The target was an antibiotic biosynthesis monooxygenase from Sphingomonas. The site on it was made of β-strands, the helices beside them and a few loop residues.

Target sequence: MTRWLAPLLLALAPAALAAAEPAKGIVMVGEMIAHPGKGDALYARMQREIPPIPQTKGRRAYEVVRDGKNPDRVVIVEIWDSAEDHAASVKQIDPQAIREVKALMASMKGETFKR

Starting binder, a 126-residue nanobody (VHH): QVQLQESGGGLVQAGGSLRLSCAASGGTSSISGMAWFRQAPGKAREFAAGIEVRDGITDYEDSVKGRFTISRDNAKNTMYLQMNSLKPEDTAVYYCAAESFFGFSYSDDPELYDYWGKGTQVTVSS

Co-folded model of the target and the binder:
């Protein structure tokens, strides 16, 4: 008898709504300030780290953009299916590439957001 | 600047346990990855264990998997290395390392870490 009256119970799918949802992915926003006059080099170097999606497991987006008023300011936006996929990708980066980026930049900061 | 201080080293019999601590201070809110490296006499400094600070993702060198556990207490800005079933070949100076490069996790390359502790001696006797 109660199955026909349970349309409201289906709207409250308790197992799917009662648990804390795991994060569906992350968005990472990084700001890099190049050494004065090194913005073009920094921008070009970060562009070489953009494989076509989906060649890197879990990478949904990778965007390298520049501040129109400060050519030494470079912003990186990344979207990943999980923090674990991002961490695995970092382990595959050639350490020389990271050293090259560090040599071009004066400072860096960023934030990570759950989707 | 980030400052790192190790503690908890010492002399222990084979099969015993030690827990190392690495307390971080100064500019610690930007730390993105931390690791333990070790250096035995006459050998290069080697990766032992690493942790991604934000999400707690860990990794281990093969020779310590199952025996060592890395962890971090975010409230205390302190990283730990629990070392169980110690062997004489685990004898080394153990170094804490940290990196504040956004988007970094951990690496087995010591050159990618900007901050280092002074090290703590671990000696495992037969």
């Amino acid at each position: 008898m109660t199955r026909w009256l349970a349309p409201l119970l289906l709207a409250l799918a308790p197992a799917a709504l009662a648990a804390a949802e795991p994060a569906k992915g992350i968005v990472m926003v990084g700001e890099m300030i190049a050494h004065p006059g090194k913005g073009d080099a920094l921008y070009a170097r970060m562009q070489r780290e953009i494989p076509p999606i989906p060649q890197t497991k879990g990478r949904r987006a990778y965007e390298v953009v520049r501040d129109g008023k400060n050519p030494d300011r470079v912003v990186i936006v990344e979207i990943w299916d999980s923090a674990e996929d991002h961490a695995a990708s970092v382990k595959q980066i050639d350490p020389q590439a990271i050293r090259e980026v560090k040599a071009l930049m004066a400072s860096m900061k960023g934030e990570t957001f759950k989707r | 600047q980030v400052q790192l201080q190790e503690s908890g080293g010492g002399l222990v019999q084979a099969g015993g346990s030690l827990r190392l601590s690495c307390a971080a201070s100064g500019g610690t809110s930007s730390i993105s990855g931390m690791a333990w490296f070790r250096q035995a006499p006459g050998k290069a400094r080697e990766f032992a264990a690493g942790i991604e600070v934000r999400d707690g993702i860990t990794d281990y060198e093969d020779s310590v998997k199952g025996r060592f556990t890395i962890s971090r207490d975010n409230a205390k800005n302190t990283m730990y290395l629990q070392m169980n079933s110690l062997k004489p070949e685990d004898t080394a100076v153990y170094y804490c390392a940290a990196e504040s490069f956004f988007g970094f996790s951990y690496s087995d390359d010591p050159e990618l870490y900007d901050y280092w502790g002074k090290g703590t001696q671990v000696t495992v006797s037969s």

Residues are numbered sequentially along each chain, without an antibody scheme. All structures and binding effects here are computed predictions, not experimental results.

At the start, the binder's CDR3 set F101 among mostly nonpolar target side chains and F102 on the strands, while its acidic residues paired with target R99 and K102. CDR2 lay along the target helix bearing A83 and K91.

## Round 1: D55T + F101D

The model suggested that D55T + F101D hindered recognition of the target. Binder D55 had rested on target A83, and F101 had sat among target M32, I98, V101, K102, M105 and M108. The variant could not be placed reliably. A carboxylate in that greasy patch was a likely cause, though the two changes were not separated. The start remained the running best.

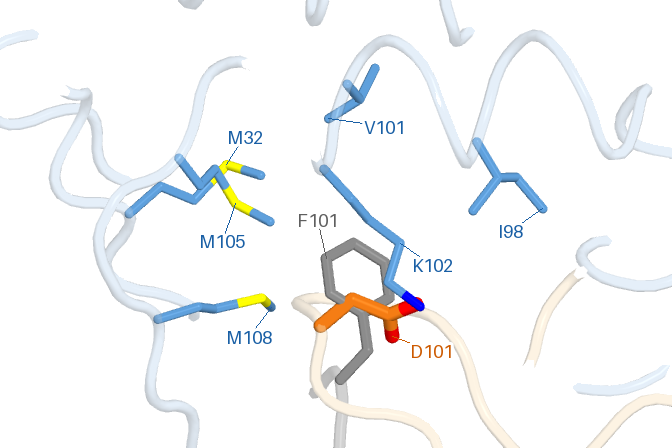
F101D, with the old side chain in gray, the new one in orange, and target M32, I98, V101, K102, M105 and M108 in blue. The close-ups each come from a single predicted structure, whose polar contacts are dashed; the discussion ignores those that don't recur across predictions.

## Round 2: F101D + D108E

The F101D + D108E form was predicted to perform worse than the running best and was dropped. Binder D108 had held no steady contact, and again no trustworthy binding mode emerged. Both pairs so far had removed the F101 ring, which pointed to its loss as the common problem without proving it.

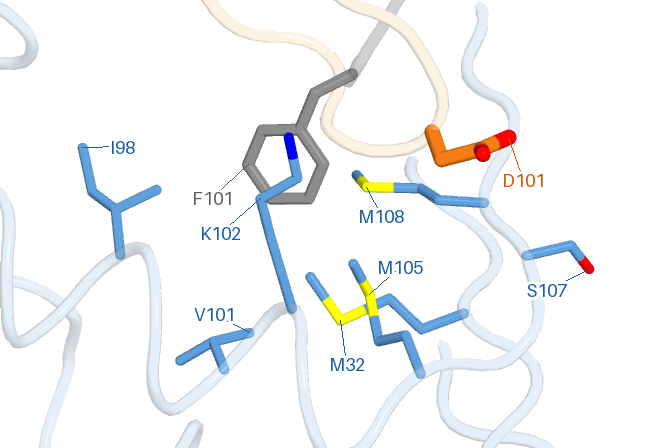
F101D beside target residues including M32, I98, K102 and M108.

## Round 3: S107V

S107V made for an essentially unchanged binder in the prediction. This CDR3 serine had no steady partner, and valine only grazed target V90. Elsewhere, binder R54 lost its packing on target T112, and F102 left target V29 and G30. The change was not kept.

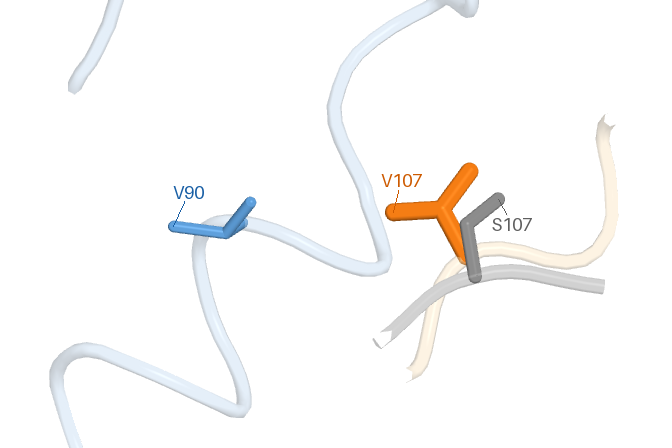
S107V with target V90.

## Round 4: S105L + E111Y

Once S105L + E111Y was introduced, the modelled interaction weakened. In CDR3, S105 had lain against target A87 and E111 had formed a salt bridge with target R99. The variant's placement was too uncertain to assign new contacts. Either the bulk of leucine or the lost charge pair could have contributed, and the start was retained.

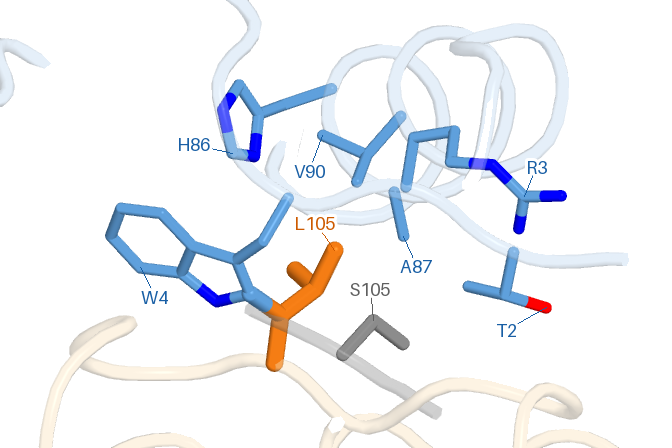
S105L with target residues including H86, A87 and V90.

## Round 5: D55T + G103F

Evaluated D55T + G103F. Predicted verdict: gain. In CDR2, T55 rested on target A83 as the aspartate had. In CDR3, G103 had offered only a backbone hydrogen bond to target H86. Phenylalanine kept that bond and laid its ring against target G30, M32, I76 and E78 on the strands.

Covering this surface probably outweighed the packing that binder R54, F102 and D109 lost with target T112, K109 and P95, respectively, although neither change was tried alone. Both entered the running best.

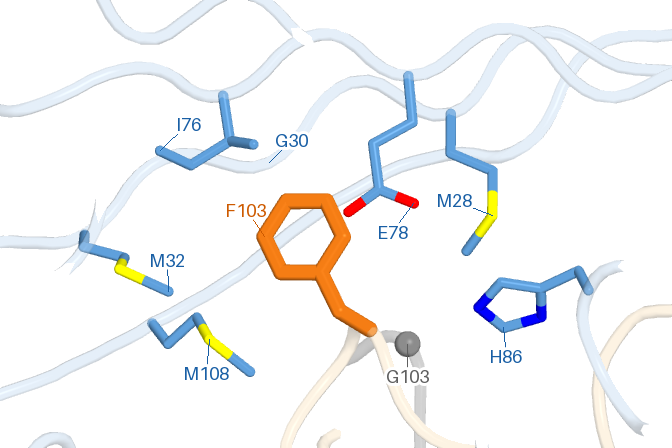
G103F with target residues including G30, M32, I76, E78 and H86.

## Round 6: S107E

The computed outcome of S107E was a less stable complex. Where serine had made no steady contact, glutamate brushed target V90, K91 and I98 without forming a salt bridge, and binder Y106 came away from K91. Contacts gained elsewhere with target R99 and M108 did not compensate. An unpaired charge near nonpolar side chains may have been the cost, and the change was discarded.

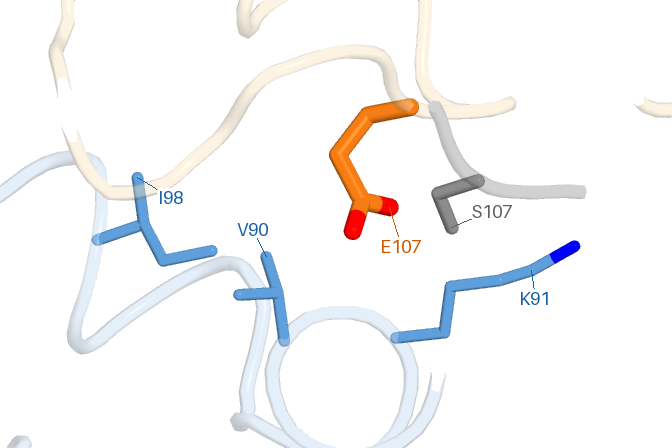
S107E with target V90, K91 and I98.

## Round 7: I57V

According to the model, I57V enhanced recognition of the target. In the running best, this CDR2 isoleucine had touched target A83 and E84, and valine reached A87 as well. Binder E52 also gained a hydrogen bond to target H86, and F103 met target M108. Being one carbon smaller, valine may have let the loop settle more snugly on the helix. It was carried forward.

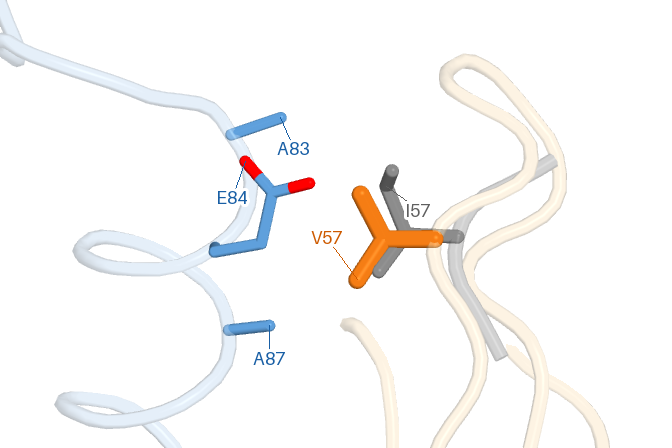
I57V with target A83, E84 and A87.

## Round 8: Y106L

Against the target, the Y106L form was predicted to outperform the running best. The CDR3 tyrosine had leaned on target A87 and K91, whereas leucine made a backbone hydrogen bond to K91. Nearby, binder F104 gained contact with target M46, I93 and I98.

Binder E52 lost its bond to target H86, E99 its salt bridge with target K102, and F101 its contact with target M32. The benefit therefore seemed partly indirect, perhaps a loop adjustment that buried F104 better. Y106L was kept.

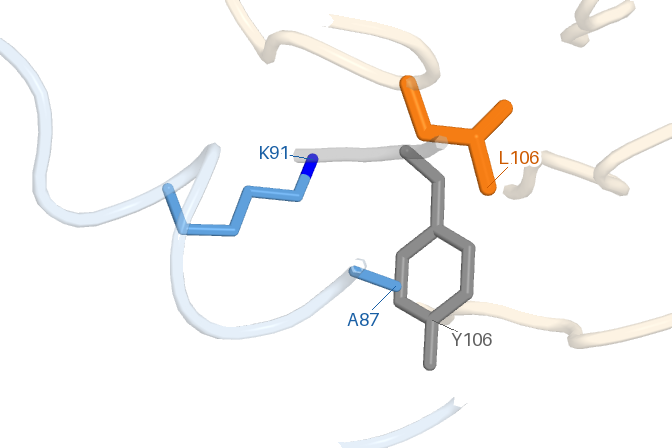
Y106L with target A87 and K91.

## Round 9: S105P + S107V

S105P + S107V made for a better predicted binder. Both CDR3 serines had only skimmed the helix around target V90. Now P105 sat against target H86, and V107 against target P95 and I98, although target K91 lost its hydrogen bond with binder L106 and its salt bridge with binder D108.

S107V alone had been neutral in round 3, so the restricted backbone of proline, or the changes adopted since, may have steered valine toward this nonpolar patch. The pair joined the running best.

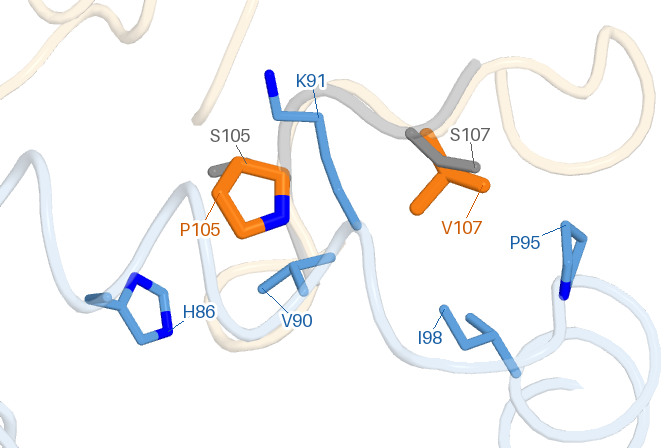
S105P + S107V with target H86, V90, K91, P95 and I98.

## Round 10: R54G

With R54G introduced, the modelled interaction persisted at about the same strength. The CDR2 arginine had donated a hydrogen bond to the backbone of target G110, and glycine made no lasting contact. That bond apparently added little, perhaps because water could replace it. The running best kept R54.

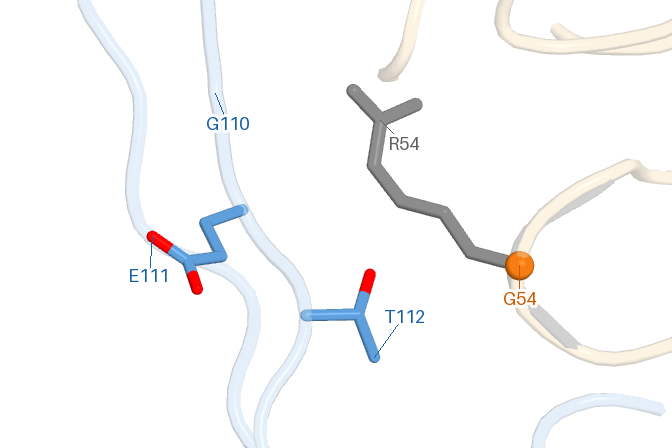
R54G with target G110, E111 and T112.

## Round 11: D109L

Evaluated D109L. Predicted verdict: neutral. This CDR3 aspartate had formed a salt bridge with target R99. Leucine gave up the charge pair but stayed against R99 and also touched target P95. Nonpolar contact seemed to offset the loss, and the change was not adopted.

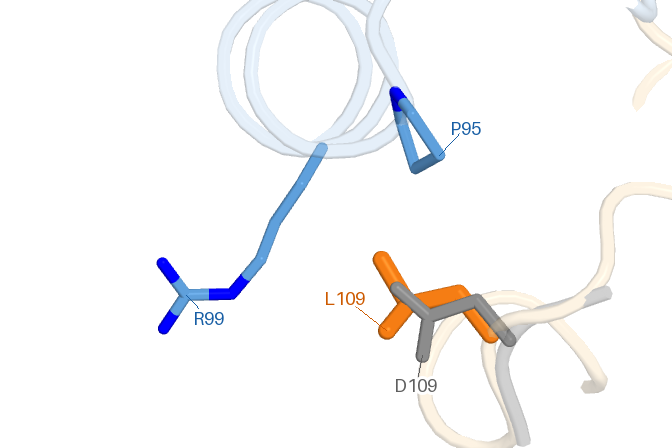
D109L with target P95 and R99.

## Round 12: V107L + D114E

The predicted outcome of V107L + D114E was a greatly destabilized complex. In CDR3, V107 had fitted against target P95 and I98, and D114 had paired with target K102. Neither replacement held a steady contact. The loop appeared to shift, with binder F104, P105 and L106 picking up target M32, V90 and K91, respectively, while D109 lost its packing on target R99.

Each change preserved the chemistry but added a carbon, suggesting that length or shape mattered at one or both positions. Neither was kept.

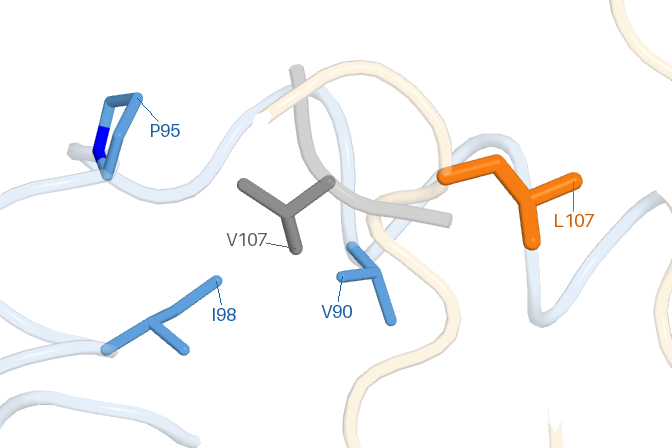
V107L with target V90, P95 and I98.

## Round 13: F103H

The model suggested that F103H left recognition of the target about the same. Histidine retained the backbone bond to target H86 and most of the strand contacts, losing target M28 but adding a hydrogen bond to target E78. Either flat ring seemed able to fill this partly polar space. F103 stayed.

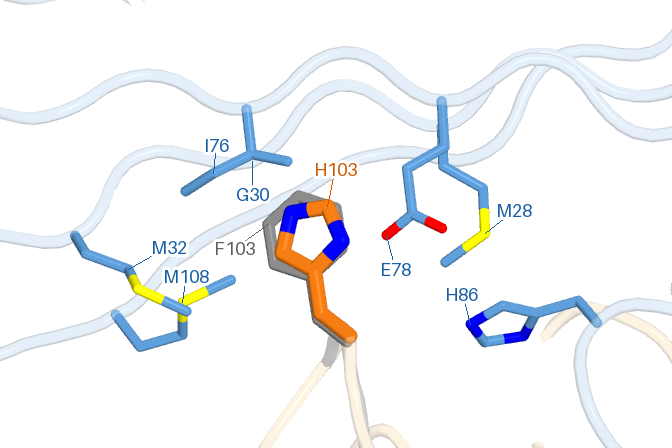
F103H with target residues including M28, M32, I76, E78 and H86.

## Round 14: F104I

The F104I form fell behind the running best in predicted binding. The CDR3 phenylalanine had reached target M46, I50, I93 and I98. Isoleucine touched only V90 and I98, and binder V107 lost target P95. Hydrophobic character without the reach of the ring was apparently insufficient, and F104 was retained.

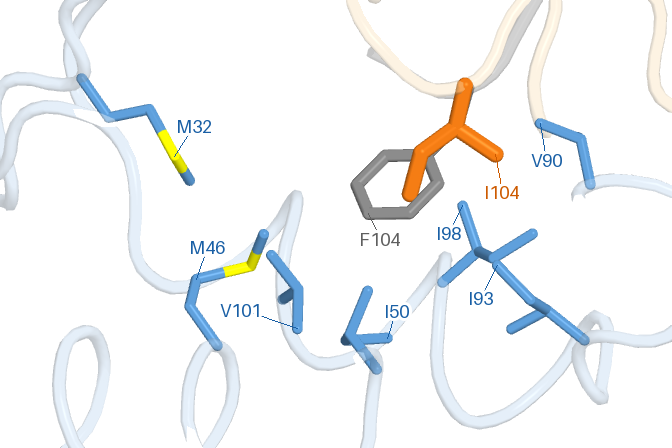
F104I with target residues including M46, I50, V90, I93 and I98.

## Round 15: E111W

E111W made for a binder of about unchanged predicted strength. The CDR3 glutamate had formed a salt bridge with target R99. Tryptophan instead lay against target R99 and K102, while binder D109 lost its packing on R99. An indole can rest favorably along basic side chains, which may have balanced the lost charge. This also made loss of the salt bridge alone a less likely explanation for round 4. The change was not taken up.

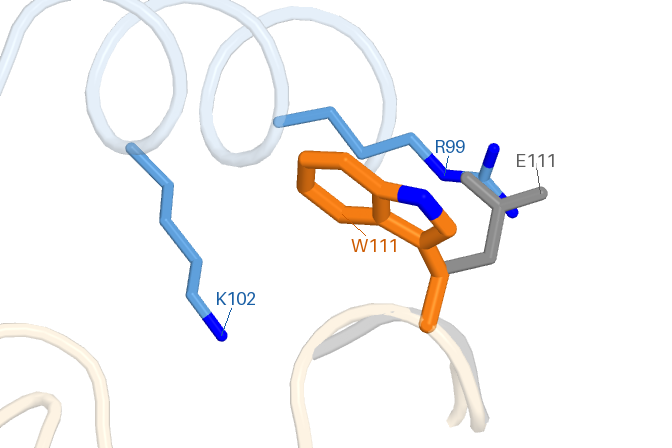
E111W with target R99 and K102.

## The final design and what the target favored

The best design overall came from round 9 and carried D55T + I57V + G103F + S105P + Y106L + S107V. It was predicted to bind far better than the start, with a confidently modelled interface.

Final sequence: QVQLQESGGGLVQAGGSLRLSCAASGGTSSISGMAWFRQAPGKAREFAAGIEVRTGVTDYEDSVKGRFTISRDNAKNTMYLQMNSLKPEDTAVYYCAAESFFFFPLVDDPELYDYWGKGTQVTVSS

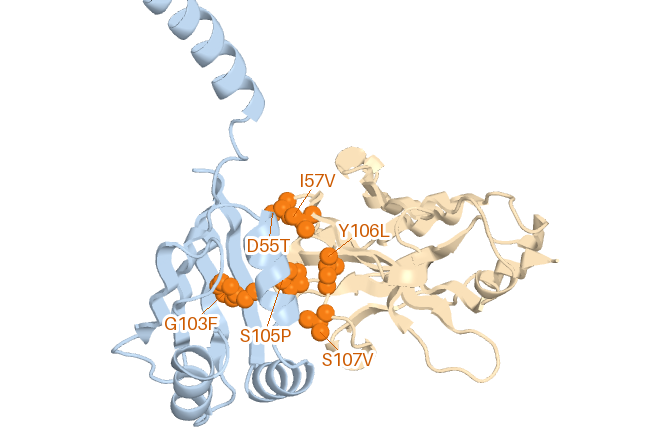
The final complex, with the target in pale blue, the binder in pale orange and the side chains that differ from the start as orange spheres.

The predictions favored a run of aromatic side chains in CDR3. Binder F101 lay against target I98, M105 and M108, F102 and F103 covered the strands, and F104 reached target M46, I50 and I93. Histidine served about equally at 103. Beyond these rings, the model preferred leucine to tyrosine at binder 106, and proline at 105 together with valine at 107. In CDR2, compact V57 suited the helix around target A83, while T55 was never assessed alone.

Around this core, binder D59 paired with target K91, D109 and E111 with target R99, and D114 with target K102. Either acid facing R99 could be traded singly for nonpolar contact, using leucine at 109 or tryptophan at 111, and binder R54 appeared dispensable.

The predictions argued against glutamate at binder 107 and isoleucine at 104. On the evidence of paired changes only, they also disfavored aspartate at 101, S105L + E111Y and, most strongly, lengthening V107 and D114 together.